# Mutating a minibinder against a bacterial HTH LysR-type domain-containing protein

Target, a bacterial HTH LysR-type domain-containing protein: MNDLSQRPSLNFLQTFETVARHLSFTLAAKELFITQAAVSHQIKVLEDYLGVKLFLRKNRRVYLTWERPENAPAV

Starting binder: SLEEVEEELELLDEAIEWYEEWIEEGRKHKRKMMRKNKEKMRRLREEGKHKEARELYDMIEGVARIQGRPAQEPLDEALRRRERARERRRRLLQ

In silico complex, binder last:
């Protein structure tokens, strides 16, 4: 009873990577030449599959759900 | 000048440490994802669904790799720049 349309493919990792680089669903959609809605859907499918959230949306910004070290280097 | 090279090396050492910490945080997140999916992976294997278990494992691996990747290229570049700056310092000290 698998719903293959609801399971992520490895191509969804490309979408995840692109969103992670931009921290923006809109900019990722532009780069991938798909709609923002399609990007959002692919990320939600991946998150549901893994049982984790990969992004947070807060104050009109997108954040990663794991901690980064503080204070990016000056270089 | 020697002072400029030494300042560059200090900044590069800070950057390298920061990118290495980012990559380690990605590894910690991978371990967390594995723990959260441990029971699901076990059940898939017990039910003979080995392809599905492998797909889950591969997806966790892929996500973790991508979470650390934004730091990898800058780390590699910072390491190359540090090597070059150390060589410049050596020449200035001759």
């Amino acid at each position: 009873m698998n719903d293959l349309s609801q399971r992520p493919s490895l191509n969804f990792l490309q979408t995840f990577e692109t969103v992670a680089r931009h921290l923006s669903f809109t900019l990722a959609a532009k780069e991938l030449f798909i709609t923002q809605a399609a990007v959002s859907h692919q990320i939600k499918v991946l998150e549901d599959y893994l049982g984790v959230k990969l992004f947070l949306r807060k104050n009109r910004r997108v954040y990663l759900t794991w901690e980064r070290p503080e204070n990016a280097p000056a270089v | 000048s020697l002072e400029e090279v030494e300042e560059e090396l200090e900044l590069l050492d800070e950057a390298i440490e920061w990118y290495e910490e980012w990559i380690e945080e990605g590894r910690k997140h991978k371990r967390k994802m594995m723990r959260k999916n441990k029971e699901k992976m076990r059940r898939l294997r017990e039910e003979g669904k080995h392809k599905e278990a492998r797909e889950l494992y591969d997806m966790i691996e892929g996500v973790a790799r991508i979470q650390g990747r934004p730091a990898q290229e800058p780390l590699d570049e910072a390491l190359r720049r540090r090597e070059r700056a150390r060589e410049r310092r050596r020449r200035l000290l001759q």

Every structure and binding outcome here comes from prediction, and none from measurement.

## W18V and A78L

Each mutant is built on the template, the best design so far, which is initially the starting binder. Binder Trp18 lies against target Pro69 and Asn71 to Pro73, making backbone hydrogen bonds along that stretch; Ala78 has no lasting contact. Do W18V and A78L cost us any binding?

Result: No cost; predicted binding holds, and the template stays. Val18 touches target Asn71 and Ala72, and Leu78 reaches target Val75. New nonpolar contact may offset the lost hydrogen bonds.

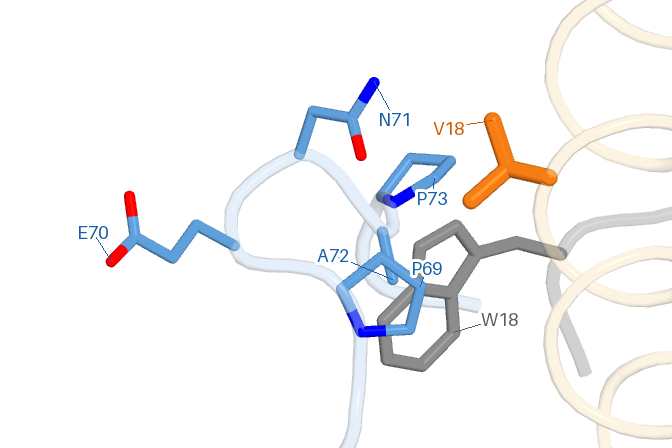
W18V beside target Pro69 to Pro73, with the old side chain gray, the new one orange and target residues blue. Only one of the repeated predictions is pictured each time, with dashes for its possible hydrogen bonds; the text follows the consensus of the predictions, so the two can differ.

## D13E

Binder Asp13, in the first helix, has no regular target partner. How does D13E alter recognition of the target?

Result: Predicted recognition is unchanged, and we keep Asp13. Glutamate carries the same charge and also finds no partner.

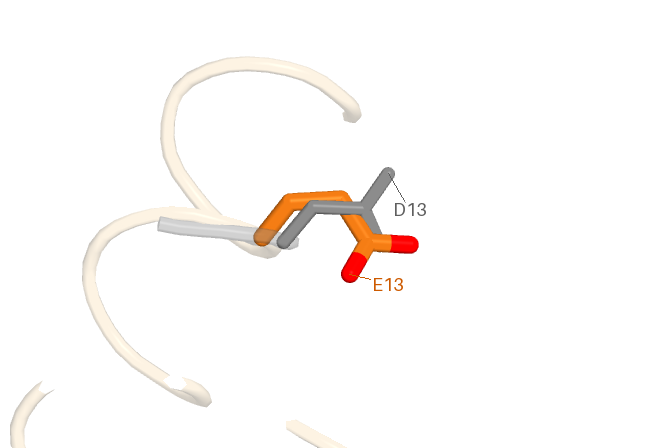
D13E, with the old binder overlaid on the new pose and no target residue nearby.

## L12A and E21L

Binder Leu12 grazes target Val75, and binder Glu21 grazes target Pro69. True or false: L12A with E21L strengthens binding.

Result: False; predicted binding is essentially unchanged, and neither is kept. Neither new residue engages the target, suggesting those glancing contacts matter little.

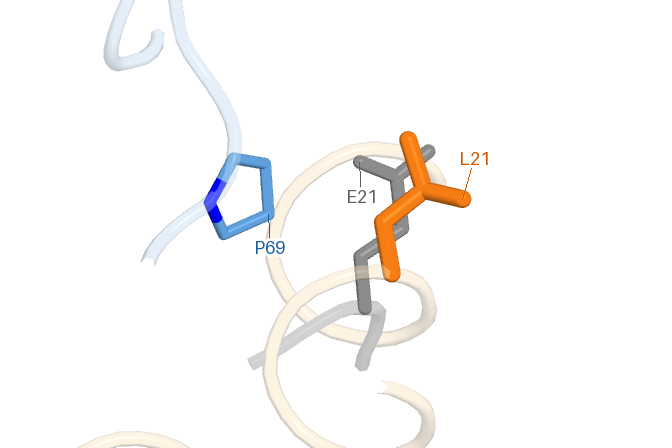
E21L near target Pro69.

## K40L

Binder Lys40 hydrogen-bonds to the backbone of target Tyr49. Does K40L leave binding unchanged?

Result: No, predicted binding goes down, so Lys40 stays. Leucine touches target Asn2 but cannot form that bond. The site may prefer a polar side chain.

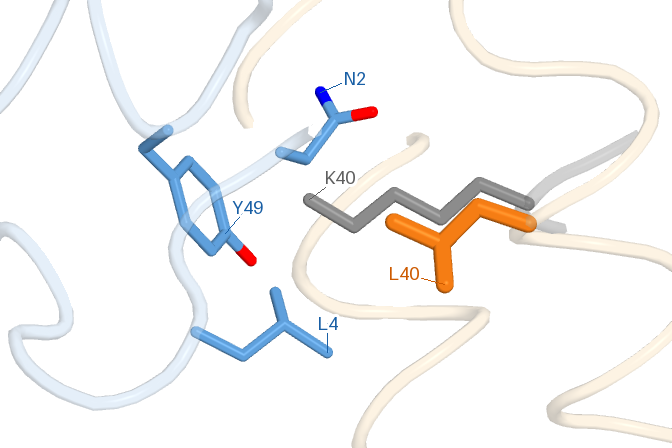
K40L with target Asn2, Leu4 and Tyr49.

## E21Y and V63W

Binder Glu21 skims target Pro69, while Val63, in the binder's second helix, rests on target Phe16. Is there a binding cost to E21Y with V63W?

Result: Yes, predicted binding falls sharply, and both are dropped. The mutant cannot be placed reliably on the target. Tryptophan is probably too bulky beside target Phe16, though E21Y may share the blame.

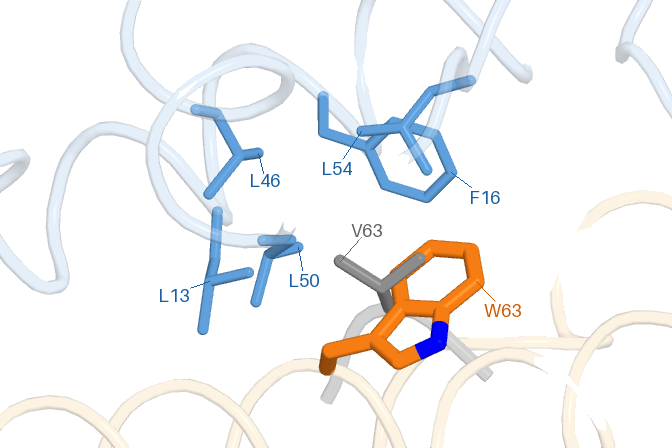
V63W among target Leu13, Phe16, Leu46, Leu50 and Leu54.

## L12Y and I60K

Binder Leu12 and Ile60 brush target Val75 and Leu50, respectively. How do L12Y and I60K alter recognition?

Result: Predicted recognition worsens greatly, and the template stands. Tyr12 has no stable contact, while Lys60 still brushes target Leu50. A charge beside that leucine may be costly, but the two mutations are not tested separately.

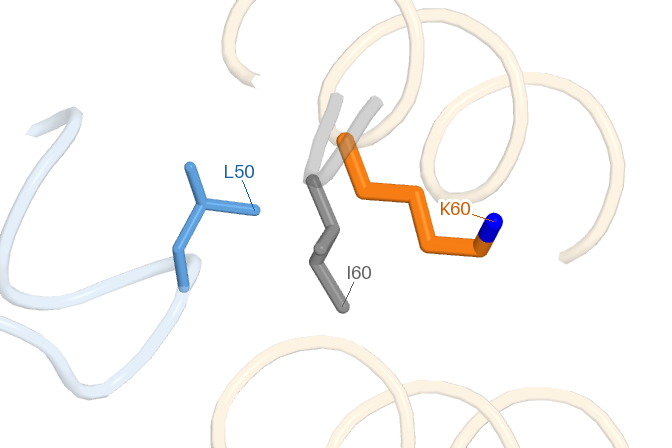
I60K beside target Leu50.

## A15S and N37A

Binder Ala15 sits against target Pro73 and Val75; binder Asn37 hydrogen-bonds to the backbone of target Leu50. True or false: A15S with N37A tightens binding.

Result: False; modelled binding gets weaker, so we keep neither. Ser15 retains only target Pro73, and Ala37 loses the hydrogen bond. Either loss could be responsible.

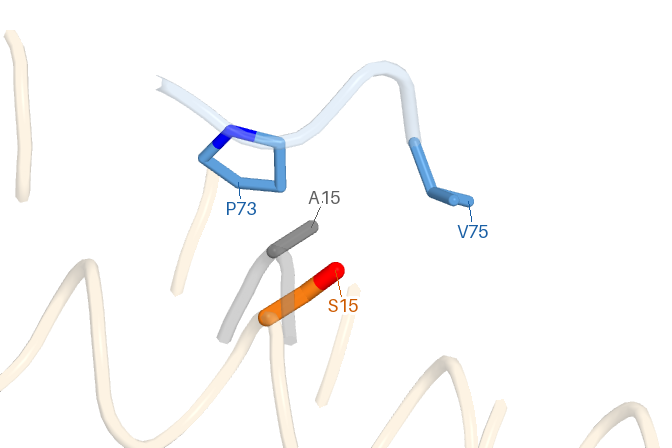
A15S with target Pro73 and Val75.

## K51E, I60L and Q67I

On the binder, Lys51 has no steady partner, Ile60 grazes target Leu50, and Gln67 lies against target Phe16 and Trp66. Do K51E, I60L and Q67I leave binding unchanged?

Result: Yes, predicted binding is about the same, and the template stays. Glu51 remains free, Leu60 settles against target Leu50, and Ile67 meets target Trp66, adding a backbone hydrogen bond. Contacts lost with target Phe16, Pro69 and Val75 may cancel the gains.

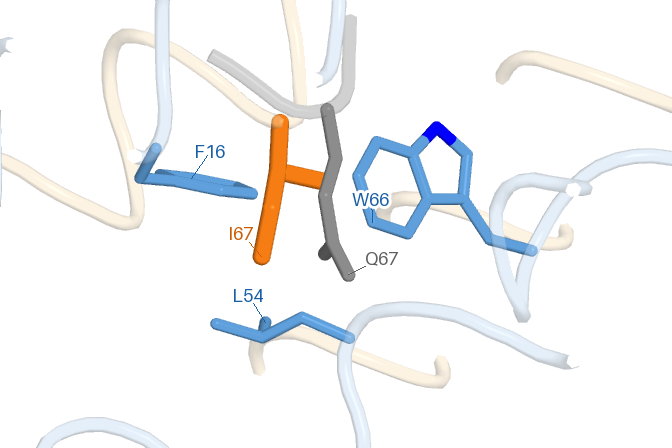
Q67I with target Phe16, Leu54 and Trp66.

## V63E

Binder Val63 meets target Phe16 in a leucine-rich patch. Does V63E cost us any binding?

Result: Yes, predicted binding drops steeply, leaving no dependable binding arrangement, so Val63 stays. The likely cause is the penalty for burying a carboxylate among nonpolar side chains.

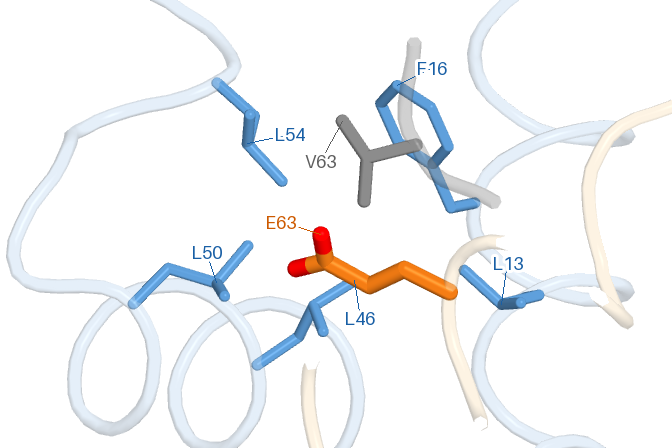
V63E overlaid on the template's pose, among target Leu13, Phe16, Leu46, Leu50 and Leu54.

## W18V, Q67I and A78L

Binder Trp18 lies along target Pro69 to Pro73, binder Gln67 touches target Phe16 and Trp66, and binder Ala78 is unengaged. How do W18V, Q67I and A78L together alter recognition?

Result: Predicted recognition improves, and this mutant becomes the template. Val18 contacts target Pro69, Ala72 and Pro73; binder Ile67 keeps both aromatic partners; and Leu78 reaches target Val75. Each mutation appears earlier in a neutral mutant, so the benefit may depend on combining these nonpolar contacts.

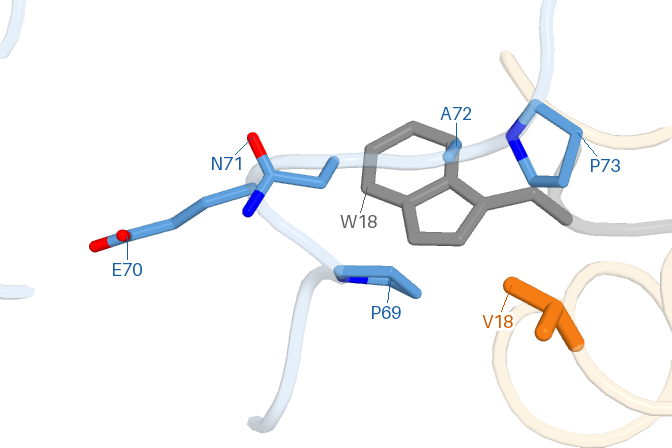
W18V alongside target Pro69 to Pro73.

## H29M

Binder His29 leans on target Trp66. True or false: H29M strengthens binding.

Result: True, predicted binding improves, and Met29 joins the template. It contacts target Leu54, while binder Lys32 and Met33 gain target Val52 and Leu50, respectively. Flexible, nonpolar methionine probably suits this hydrophobic surface better than histidine.

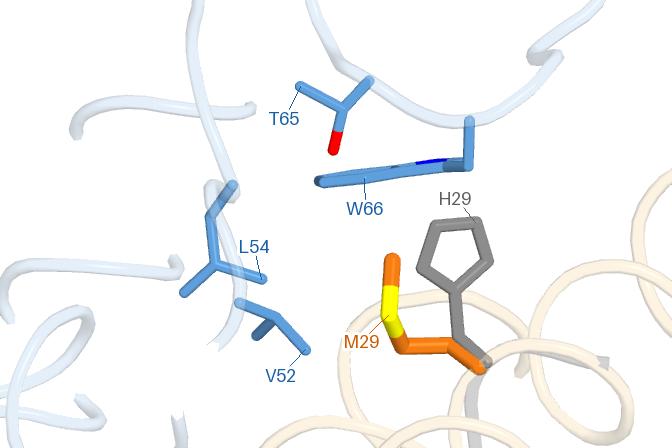
H29M with target Val52, Leu54, Thr65 and Trp66.

## A15T, E25H and I66V

Binder Ala15 touches target Pro73. Binder Glu25 contacts target Trp66 and Glu67, hydrogen-bonding to the latter's backbone, and binder Ile66 covers target Leu13, Phe16 and Glu17. Do A15T, E25H and I66V leave binding as it is?

Result: No, computed binding goes far down, and all three are discarded. Thr15 shifts to target Val75, His25 keeps only target Trp66, and Val66 loses target Leu13. Binder Val18 also loses contacts, so the damage may be cumulative.

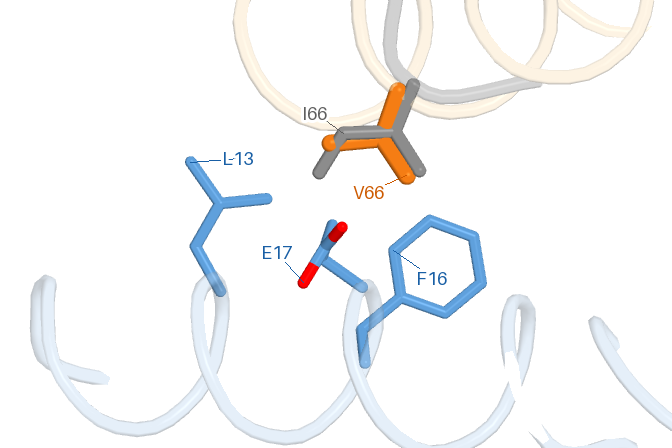
I66V with target Leu13, Phe16 and Glu17.

## I23L

Binder Ile23 makes no sustained target contact. Does I23L cost anything in binding?

Result: No cost; predicted binding holds, and we retain Ile23. Leucine is chemically similar and equally uninvolved.

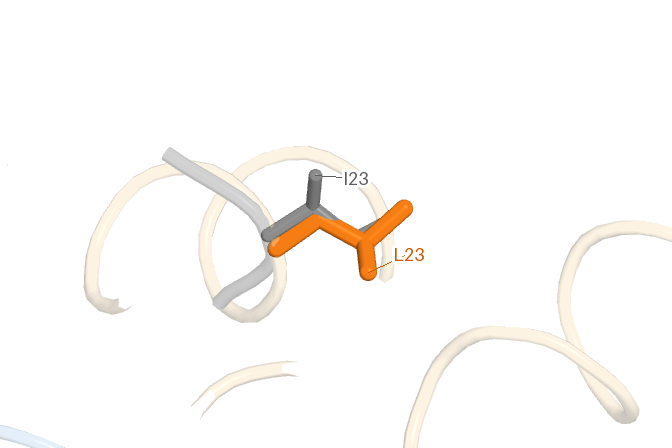
I23L, with no target residue close enough to show.

## I67Y and R81V

Binder Ile67 rests on target Phe16 and Trp66, and binder Arg81 on target Val75. What do I67Y and R81V do to recognition?

Result: Predicted recognition becomes much worse, so neither is kept. Tyr67 trades target Phe16 for Leu54 and hydrogen-bonds to target Thr65 and the Trp66 backbone. Binder Val81 disengages, and binder Ala15 and Val18 lose contacts. The new bonds apparently cannot repay the lost packing, though either mutation could be the cause.

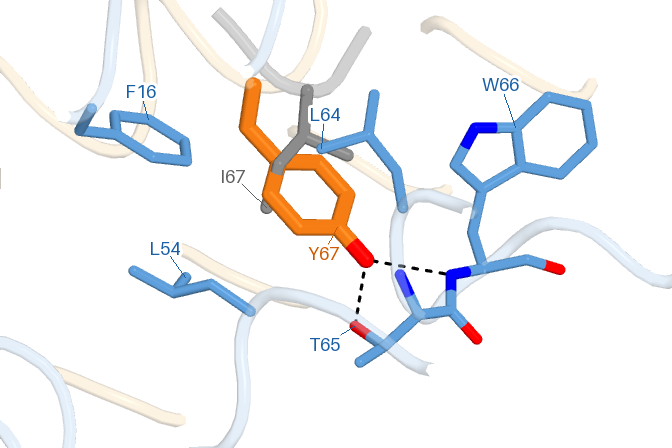
I67Y among target Phe16, Leu54, Leu64, Thr65 and Trp66.

## R42E

Binder Arg42 has no consistent target partner. True or false: R42E strengthens binding.

Result: False; predicted binding is essentially unchanged, and the template keeps arginine. Glu42 is also unengaged, probably explaining why the charge reversal is tolerated.

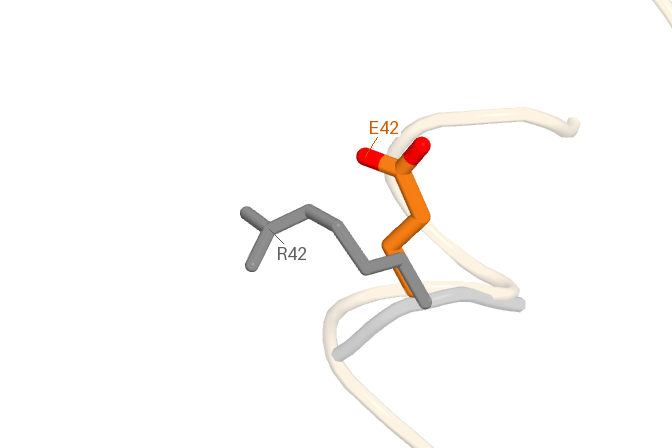
R42E, with no target residue in range.

## L2E, K40Q and R86K

Binder Leu2 and Arg86 lack stable target contacts, while Lys40 bonds to the backbone of target Tyr49. Do L2E, K40Q and R86K leave binding unchanged?

Result: Yes, predicted binding stays level, and none is adopted. Glu2 and Lys86 remain free; Gln40 loses the bond and just grazes target Asn2. Compared with K40L, this hints that polarity matters more than that particular bond, although the template now differs.

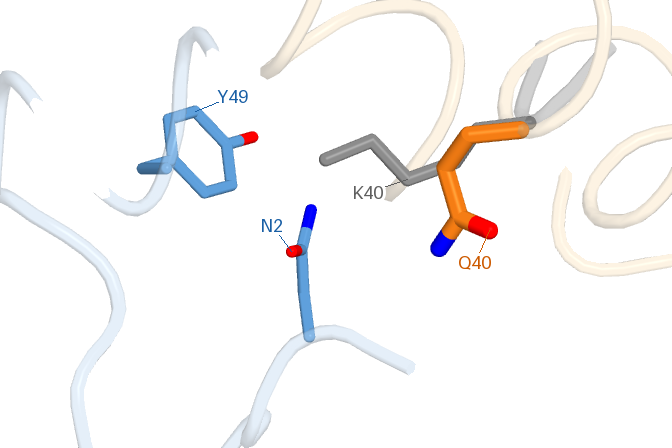
K40Q with target Asn2 and Tyr49.

## M29Y and V63I

Binder Met29 touches target Leu54, and binder Val63 now nestles among target Phe16, Leu46, Leu50 and Leu54. Do M29Y and V63I cost us binding?

Result: Yes, predicted binding weakens, and the template stands. Tyr29 adds contact with target Trp66 and hydrogen bonds to target Thr65 and the Lys53 backbone. Binder Ile63 gains target Leu13 but loses Leu46 and Leu50. Extra bulk at either position may disturb the hydrophobic fit.

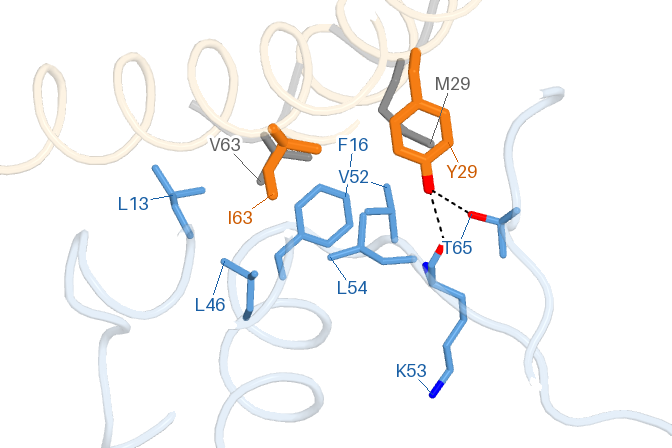
V63I and M29Y with target Leu13, Phe16, Leu46, Val52, Lys53, Leu54 and Thr65.

## R42E and P70L

Neither Arg42 nor Pro70 of the binder holds a steady target contact. How do R42E and P70L alter recognition?

Result: Predicted recognition improves, and both enter the template. Leu70 reaches target Ala20 and Trp66, and binder Arg69 gains a salt bridge with target Glu17. Since R42E alone is neutral and still adds no contact, P70L probably earns the credit. Leucine extends the nonpolar surface, and removing proline may also steady the helix.

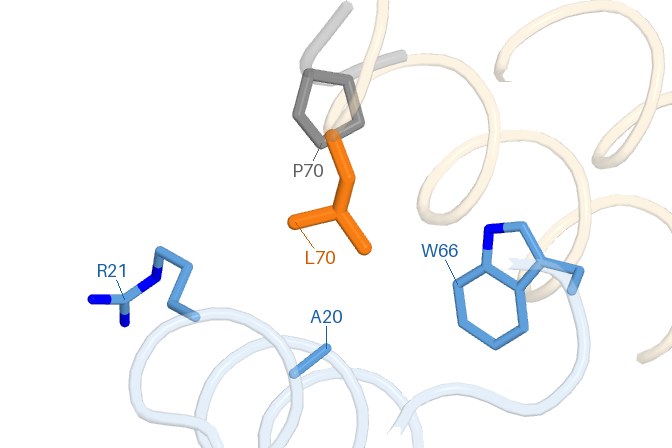
P70L with target Ala20, Arg21 and Trp66.

## The final design

The best design carries W18V, H29M, R42E, Q67I, P70L and A78L. It is predicted to bind far better than the starting binder, with a confidently modelled interface.

Final binder: SLEEVEEELELLDEAIEVYEEWIEEGRKMKRKMMRKNKEKMERLREEGKHKEARELYDMIEGVARIIGRLAQEPLDELLRRRERARERRRRLLQ

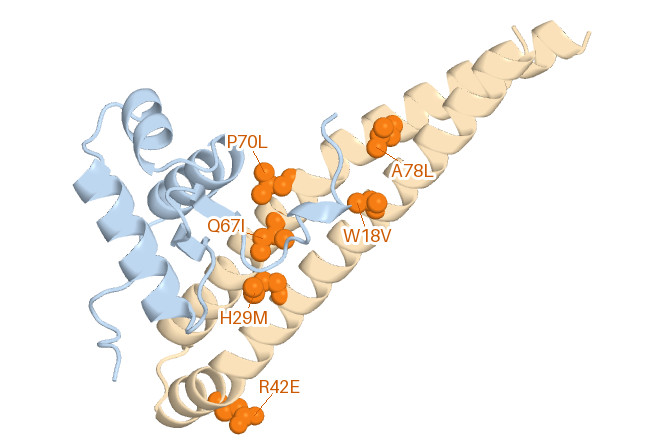
The final complex, with the target pale blue, the binder pale orange and side chains changed from the start as orange spheres.

## What this target wants from a binder

The predictions favor a closely fitted hydrophobic centre. Binder Met59, Val63 and Ile66 together cover target Leu13, Phe16, Leu46 and Leu50, with small, nonpolar valine the best option tried at 63. Binder Trp22, Met29, Ile67 and Leu70 surround target Trp66, where flexible methionine at 29 and branched nonpolar residues at 67 and 70 fare well. Binder Val18, Tyr19 and Leu78 offer further nonpolar surface to the target's tail, Asn71 to Val75.

Polar contacts border this centre. Binder Asn37 and Lys40 bond to the target backbone, and binder Glu55 and Arg69 pair with target Arg7 and Glu17, respectively. Binder positions 13, 23 and 42 tolerate the substitutions tried.

The predictions argue most directly against glutamate at binder position 63 and leucine at 40. Combined mutants also caution against extra bulk at 63, lysine at 60, hydroxyl side chains at 15, shortening 37 or 66, and tyrosine at 29 or 67, even where it adds hydrogen bonds.